# Nanobody edits against a Planktothricoides BrnT family toxin

The target is a BrnT family toxin from Planktothricoides.

Target sequence: MQLRFEWHEEKAENNLKKHGISFEEAKTVFNDPLSITIADSQHSDNEDRYIDIGRSSQGQLLVVVYTERQANIRIISCRKATKTERKIYEQS

Starting nanobody, numbered sequentially: QVQLQESGGGLVQAGGSLRLSCAASGSLSDYHRAGWYRQAPGKQREFVAISKRFATYYAGSVKGRFTISRDNAKNTVYLQMNSLEPEDTAVYYCNVQKGNKNYWGQGTQVTVSA

In silico complex, binder last:
Amino acid sequence: MQLRFEWHEEKAENNLKKHGISFEEAKTVFNDPLSITIADSQHSDNEDRYIDIGRSSQGQLLVVVYTERQANIRIISCRKATKTERKIYEQS
Amino acid sequence: QVQLQESGGGLVQAGGSLRLSCAASGSLSDYHRAGWYRQAPGKQREFVAISKRFATYYAGSVKGRFTISRDNAKNTVYLQMNSLEPEDTAVYYCNVQKGNKNYWGQGTQVTVSA
């Protein structure tokens, strides 16, 4: 079964302005078999949110925040990984 | 502390099948990633199959022949290996991710004779 992605286009535009990362690139992190998934406890009160740290198709190490909606992955935000997050990914 | 115990390795002729098992301590539903890696003598360790919440991933050399699965009730990860080739000979390692930490088993030897 292929992954299905969704997002609000206004959020994608704002994320591109703020972080320089498109959601089209962010979704490619889910093709990284070595990505790390962490539950996002700060935002889990209404629906489960997750954080993936992984490499995009362009080779960047990204942090992607998302939820699961039915059979879809809803991307909420994406940014480049920090130095600390890169070490976590590399040590995994 | 997570403990992993692999089993099911052994000697098999080319074309044969084996099923590896990896029993995990604690609840397997807490692990965001579970998978199998292998290392042949003189080679780098490579991923074989990885199971995540949304998808499974296979190395190209095993796609179509190997299947990863989980049994959360038994806290066990399986690797069904069909159509084995001598090139599949390696020590196979179980791996799980919980939080930001990875845990590894001790490995089980798989040997495929021509």

All structures described here, and all gains, losses and neutral effects, are computational estimates rather than measurements.

## Round 1

The binder receives arginine 33 to phenylalanine and phenylalanine 54 to serine. Arg33, in CDR1, hydrogen-bonds to the backbone of target Leu34; Phe54, in CDR2, packs against target Leu3, Tyr66, Glu68 and Ile73. Following these edits, the target is predicted to be bound worse than by the baseline, the starting design. No reliable pose emerges. Losing either the hydrogen bond or the ring could be responsible.

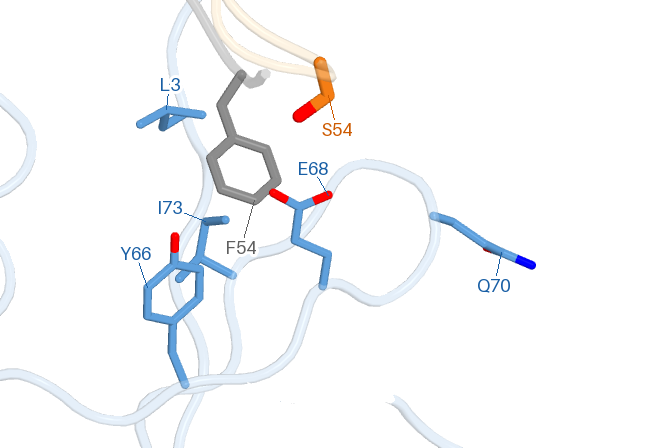
Phenylalanine 54 to serine, with the old side chain gray, the new one orange, and target residues including Leu3, Tyr66, Glu68 and Ile73 blue. The close-ups each come from a single predicted structure, whose polar contacts are dashed; only those that persist from model to model count as bonds in the text.

## Round 2

The edits are histidine 32 to tyrosine, lysine 52 to tyrosine and arginine 53 to valine. His32 touches target Thr37, and Lys52 hydrogen-bonds to target Ser35 and the Asp32 backbone. Arg53 packs against and hydrogen-bonds to target Tyr50, and forms a salt bridge with Glu68. Given these edits, the binder is predicted to bind worse. Its placement becomes uncertain, plausibly because two charged hydrogen-bond donors disappear together.

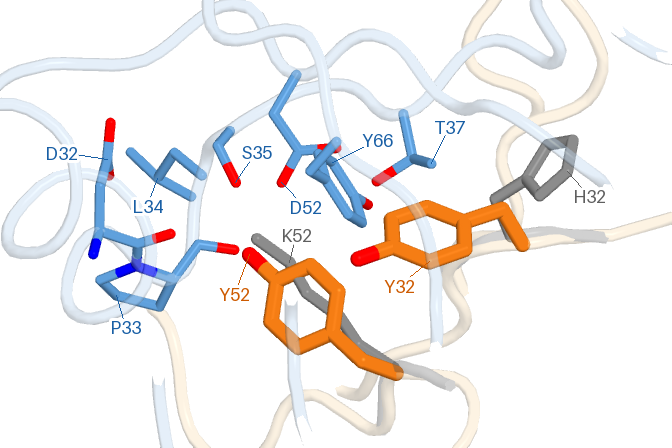
Lysine 52 and histidine 32 to tyrosine, overlaid on the baseline pose near target Asp32, Ser35 and Thr37.

## Round 3

The sole edit is tyrosine 57 to lysine. This CDR2 tyrosine lies against target Asn31 and Pro33 and hydrogen-bonds to the Phe30 backbone. Predicted affinity goes down, and the complex cannot be modelled with confidence. A flexible, charged chain probably cannot replace a flat ring against this proline-containing surface.

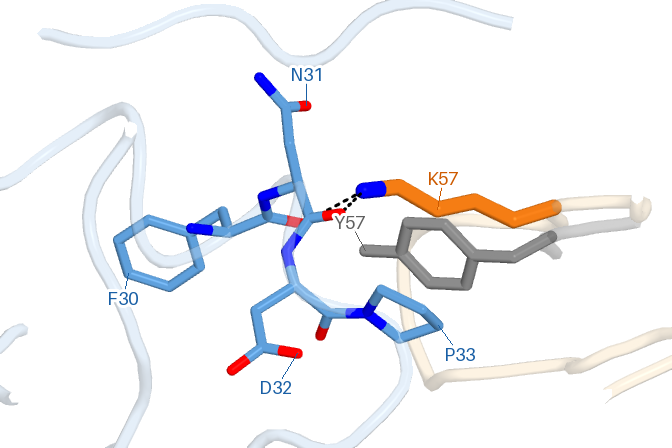
Tyrosine 57 to lysine, beside target Phe30, Asn31, Asp32 and Pro33.

## Round 4

Arginine 53 to proline accompanies tyrosine 57 to isoleucine. The original residues engage target Tyr50 and Glu68, and target Phe30, Asn31 and Pro33, respectively. The prediction flags a possible affinity loss, with no dependable pose. Proline cannot make a salt bridge and isoleucine lacks an aromatic face; either may matter.

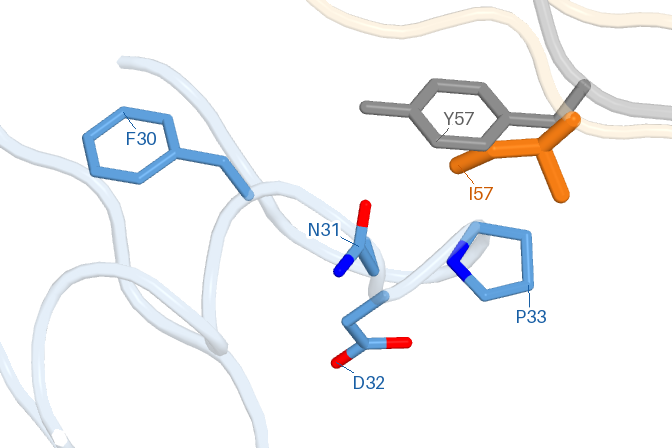
Tyrosine 57 to isoleucine, with target residues Phe30 through Pro33.

## Round 5

The edit is phenylalanine 54 to tyrosine, at the ring that contacts target Leu3, Tyr66, Glu68 and Ile73. In the model, the variant looks like a far better binder and becomes the baseline. Tyr54 keeps Leu3 and Ile73, trades Tyr66 and Glu68 for target Phe30, and hydrogen-bonds to target Asp52. The added hydroxyl likely anchors the ring to an acidic partner while preserving hydrophobic packing.

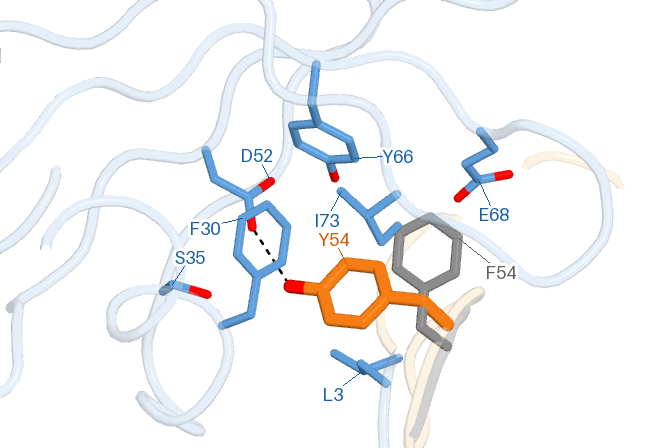
Phenylalanine 54 to tyrosine, among target Leu3, Phe30, Asp52 and Ile73.

## Round 6

Histidine 32 to tyrosine is paired with tyrosine 54 to alanine. His32 now touches target Thr37 and Tyr50, while Tyr54 contacts target Leu3, Phe30, Ile73 and Asp52. This variant is a far weaker predicted binder than the baseline and has no trustworthy pose. Stripping position 54 of ring and hydroxyl is the likely cause, although Tyr32 may contribute.

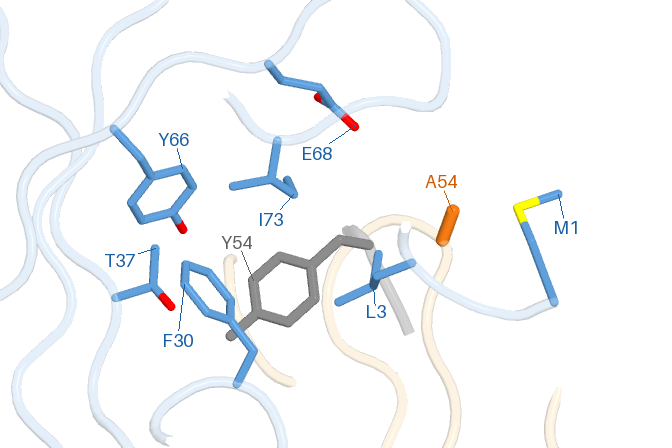
Tyrosine 54 to alanine, near target Leu3, Phe30 and Ile73.

## Round 7

The edits are isoleucine 50 to valine in CDR2 and asparagine 102 to alanine in CDR3. Ile50 rests on target Pro33, and Asn102 grazes target Ser92. Following these edits, the target is expected to be bound better, and both are carried forward. Ala102 settles against Ser92, but Val50 only brushes Pro33, and binder Lys52 loses its bond to the target Asp32 backbone. These mixed changes do not clearly explain the gain.

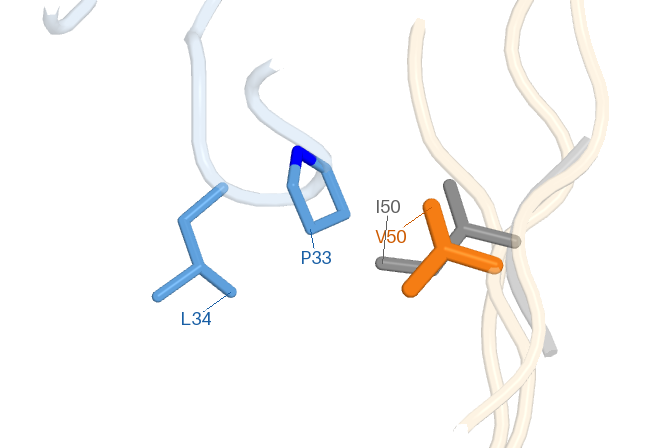
Isoleucine 50 to valine, beside target Pro33 and Leu34.

## Round 8

Alanine 34 to valine joins tyrosine 57 to phenylalanine. Ala34, in CDR1, has no persistent target contact; Tyr57 packs against target Asn31 and Pro33 and bonds to the Phe30 backbone. With these edits, the binder is predicted to bind better, and both are retained. Val34 also makes no steady contact, and Phe57 keeps the packing without the hydrogen bond. The hydroxyl thus appears dispensable, but the source of the gain is unclear.

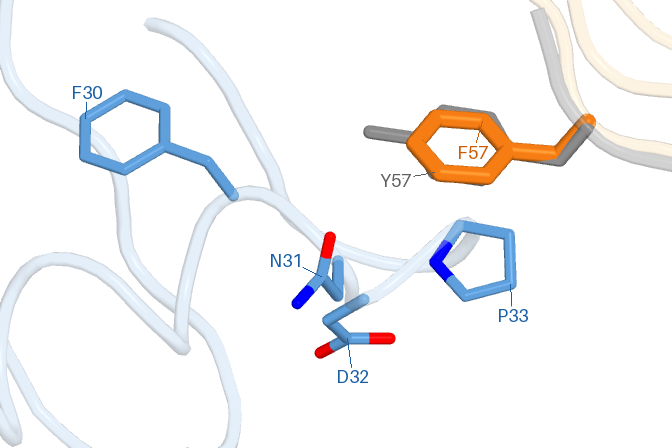
Tyrosine 57 to phenylalanine, against target Phe30, Asn31 and Pro33.

## Round 9

The binder receives histidine 32 to glutamate, valine 50 to proline and asparagine 100 to tyrosine. His32 touches target Thr37 and Tyr50, Val50 skims target Pro33, and Asn100, in CDR3, hardly reaches target Ile38 and Ile88. Predicted affinity goes up, and the variant becomes the baseline.

Glu32 keeps only Thr37, Pro50 packs against Pro33, and Tyr100 covers both isoleucines. Binder Phe47, Tyr54 and Phe57 gain packing with target Leu34, Asp52 and Asp32, respectively, while binder Tyr37 loses Leu34. Fuller hydrophobic contact plausibly helps, though no single edit can be credited.

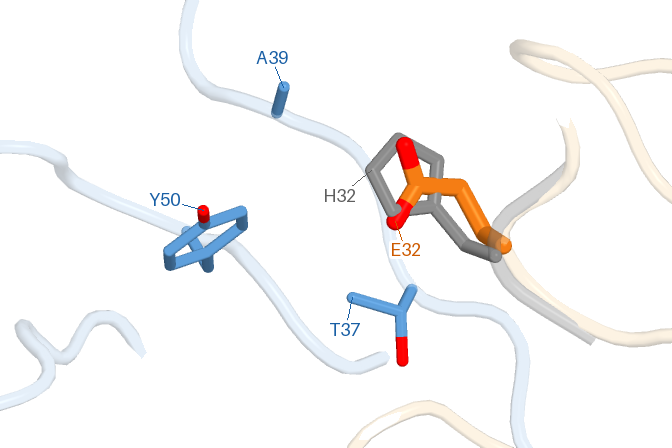
Histidine 32 to glutamate, near target Thr37, Ala39 and Tyr50.

## Round 10

The edits are glutamate 32 to proline and arginine 53 to leucine. Glu32 touches target Thr37, and Arg53 engages target Tyr50 and Glu68. The prediction flags a possible large affinity loss. Pro32 loses steady contact, and Leu53 retains only packing with Tyr50. Binder Lys52 shifts toward target Asp32 and Pro33, and hydrogen bonds to target Leu34 and Thr37 disappear. Proline may distort CDR1, compounding the lost polar contacts at position 53.

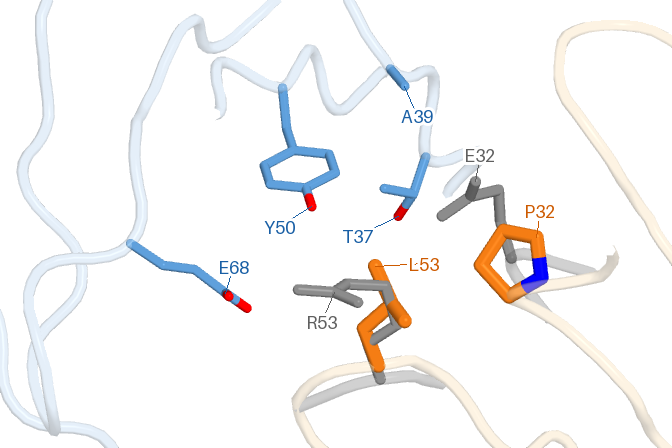
Arginine 53 to leucine and glutamate 32 to proline, near target Thr37, Tyr50 and Glu68.

## Round 11

This round combines arginine 53 to glycine, tyrosine 54 to phenylalanine and alanine 102 to serine. Arg53 contacts target Tyr50 and Glu68, and Ala102 touches target Ser92. Tyr54 packs against target Leu3, Phe30 and Asp52 and hydrogen-bonds to Ser35 and Asp52. The modelled variant looks like a much worse binder. Gly53 and Ser102 make no lasting contact, and Phe54 keeps only Leu3 and Phe30. A new salt bridge from binder Lys52 to target Asp52 apparently cannot compensate.

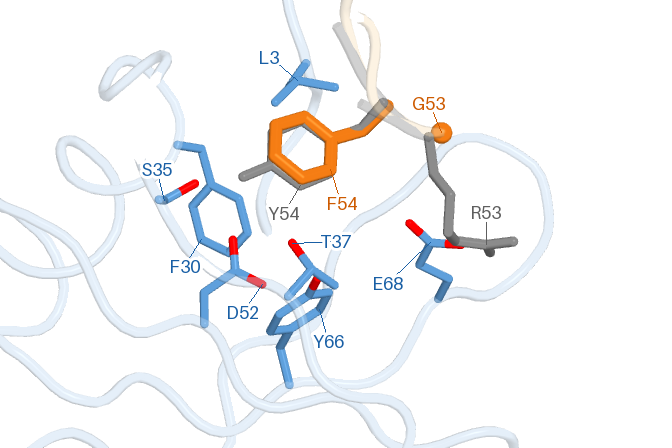
Tyrosine 54 to phenylalanine and arginine 53 to glycine, near target Leu3, Phe30, Asp52 and Glu68.

## Round 12

Proline 50 to glycine accompanies lysine 52 to leucine. Pro50 sits against target Pro33, and Lys52 hydrogen-bonds to target Ser35 and Thr37. The variant is computed to be a far weaker binder, with no convincing placement. Glycine offers no packing side chain and leucine no side-chain donor, so either edit could unsettle CDR2.

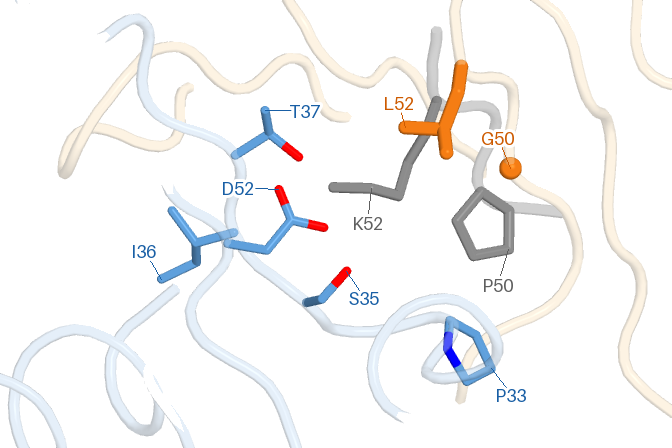
Lysine 52 to leucine and proline 50 to glycine, superposed on the baseline pose near target Pro33, Ser35 and Thr37.

## Round 13

The edits are glutamate 32 to histidine, glutamine 97 to serine and tyrosine 100 to isoleucine. Glu32 touches target Thr37, and Tyr100 covers target Ile38 and Ile88. Gln97, in CDR3, packs against target Ile36 and bonds to the Thr37 backbone. Following these edits, the target is predicted to be bound worse.

Ser97 loses steady contact, Ile100 reaches only Ile88, and binder Tyr54 and Ala102 each lose a packing contact. Binder His32 and Gly99 gain bonds to the Thr37 backbone, and Lys52 pairs with target Asp52, but the diminished packing seems to outweigh these gains.

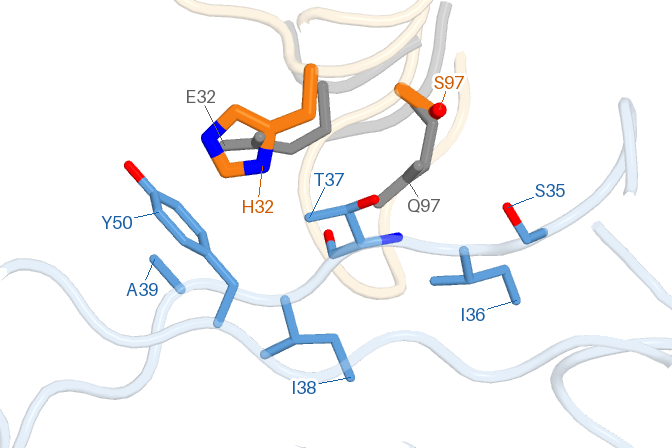
Glutamate 32 to histidine and glutamine 97 to serine, beside target Ile36, Thr37 and Ile38.

## Round 14

Glutamate 32 to arginine is paired with tyrosine 54 to phenylalanine. Glu32 touches target Thr37; Tyr54 contacts target Leu3, Phe30, Ser35 and Asp52. Given these edits, the binder is expected to bind far worse. Arg32 still touches Thr37, whereas Phe54 loses the hydrogen bonds and returns to its starting contacts. Round 5 points to the missing hydroxyl, though the charge reversal may also matter.

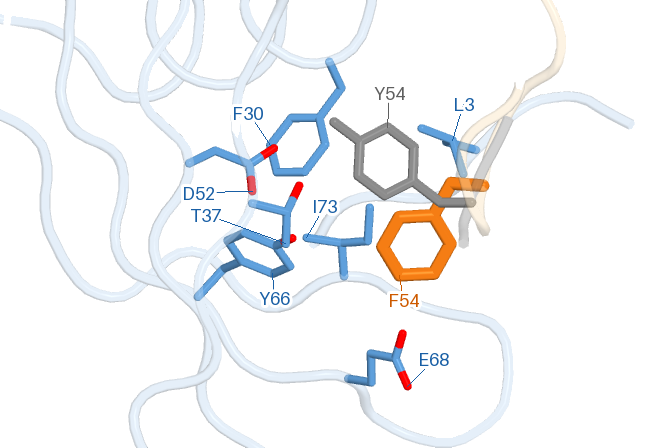
Tyrosine 54 to phenylalanine, among target Leu3, Phe30, Asp52, Tyr66 and Ile73.

## Round 15

The single edit is arginine 53 to histidine, replacing the residue that engages target Tyr50 and forms a salt bridge with Glu68. Predicted affinity stays about the same, and the baseline is kept. His53 packs against both residues and hydrogen-bonds to Glu68. Binder Lys52 gains a salt bridge with target Asp52, while Tyr54 loses its bond to target Ser35. Packing plus a polar link to Glu68 may therefore suffice at position 53.

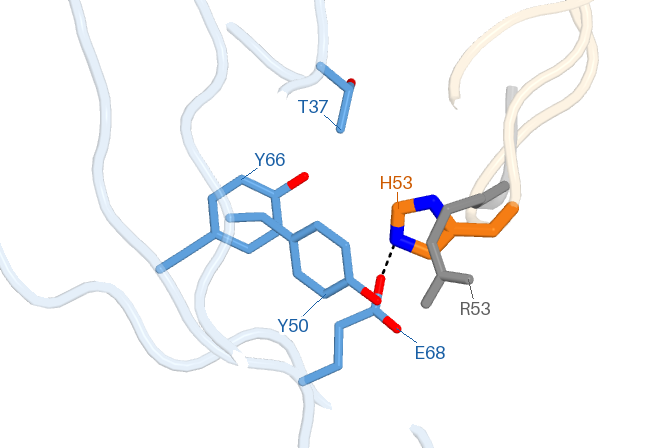
Arginine 53 to histidine, beside target Tyr50 and Glu68.

## Round 16

The binder receives glutamate 32 to histidine, tyrosine 54 to tryptophan and alanine 102 to asparagine. Glu32 and Ala102 touch target Thr37 and Ser92, respectively, and Tyr54 bonds to target Ser35 and Asp52 beside Leu3 and Phe30. The prediction flags a possible large affinity loss.

His32 and Asn102 keep their partners. Trp54 packs against target Leu3, Phe30 and Tyr66 without hydrogen bonding. Binder Lys52 pairs with target Asp52, and Phe57 loses target Asp32. A larger ring probably cannot substitute for the hydroxyl, although that edit is not isolated.

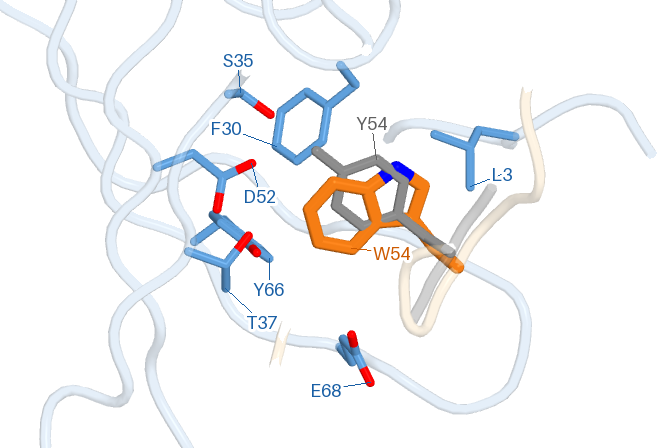
Tyrosine 54 to tryptophan, near target Leu3, Phe30, Asp52 and Tyr66.

## Round 17

The edits are glutamine 97 to serine and tyrosine 100 to isoleucine. Gln97 contacts target Ile36 and Thr37, and Tyr100 spans target Ile38 and Ile88. The variant looks like a worse binder in the model. As in round 13, Ser97 disengages, Ile100 keeps only Ile88, and binder Tyr54 and Ala102 lose packing while Lys52 pairs with target Asp52. The CDR3 pair thus suffices for a predicted loss, probably through reduced reach.

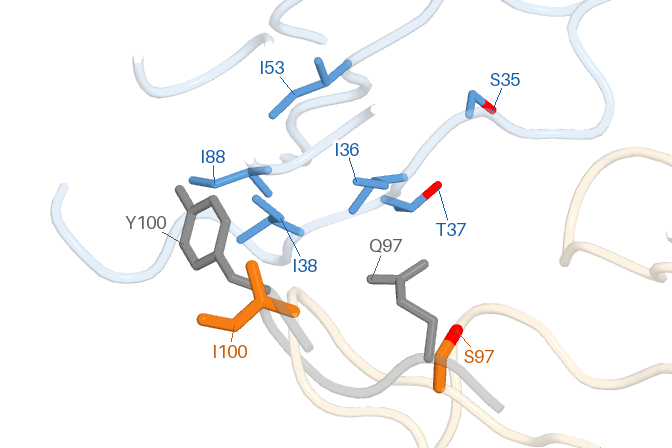
Tyrosine 100 to isoleucine and glutamine 97 to serine, near target Ile36, Thr37, Ile38 and Ile88.

## Round 18

Lysine 52 to glutamate accompanies phenylalanine 57 to leucine. Lys52 bonds to target Ser35 and Thr37, and Phe57 lies across target Asn31, Asp32 and Pro33. The variant is a far weaker predicted binder and yields no reliable pose. Glutamate may be repelled by nearby target Asp52, and leucine lacks the flat ring.

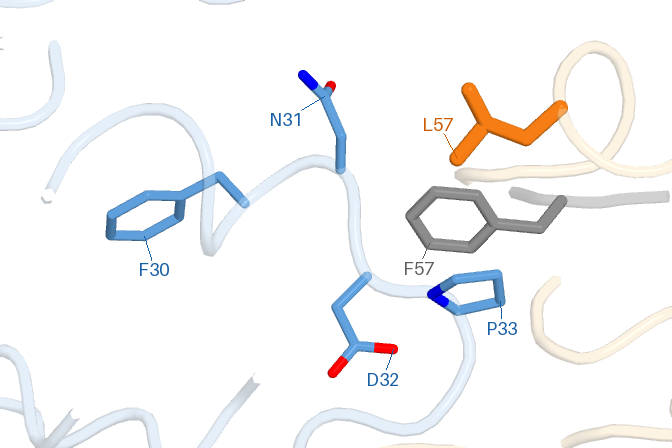
Phenylalanine 57 to leucine, overlaid on the baseline pose beside target Asn31, Asp32 and Pro33.

## Final design and target preferences

The best design is the round 9 variant, which includes the edits from rounds 5, 7 and 8. It is predicted to bind far better than the starting nanobody, with a confidently modelled interface.

Final sequence: QVQLQESGGGLVQAGGSLRLSCAASGSLSDYERVGWYRQAPGKQREFVAPSKRYATFYAGSVKGRFTISRDNAKNTVYLQMNSLEPEDTAVYYCNVQKGYKAYWGQGTQVTVSA

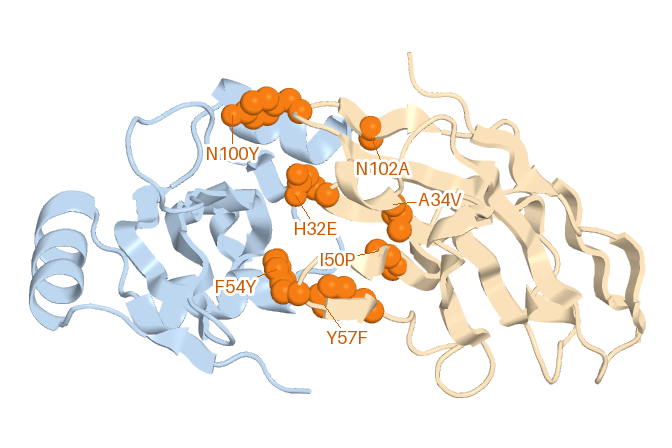
The final complex, with the target pale blue, the binder pale orange, and side chains that differ from the start as orange spheres.

The predictions most clearly favor tyrosine at binder position 54, with its ring against target Leu3 and Phe30 and its hydroxyl reaching Ser35 and Asp52. They also favor an aromatic ring at 57 over target Pro33, and arginine or histidine at 53 facing target Tyr50 and Glu68.

Evidence from combined edits supports binder Lys52, Arg33 and Gln97 as hydrogen-bond donors along target Leu34 to Thr37, and Tyr100 across target Ile38 and Ile88. Binder Pro50 and framework Phe47 pack against target Pro33, while Glu32 and Ala102 supply contacts of less certain value.

The predictions disfavor removing the hydroxyl at binder position 54 or the ring at 57. With less certainty, they also disfavor replacing Lys52, placing a nonpolar residue at 53, and shrinking positions 97 and 100 together.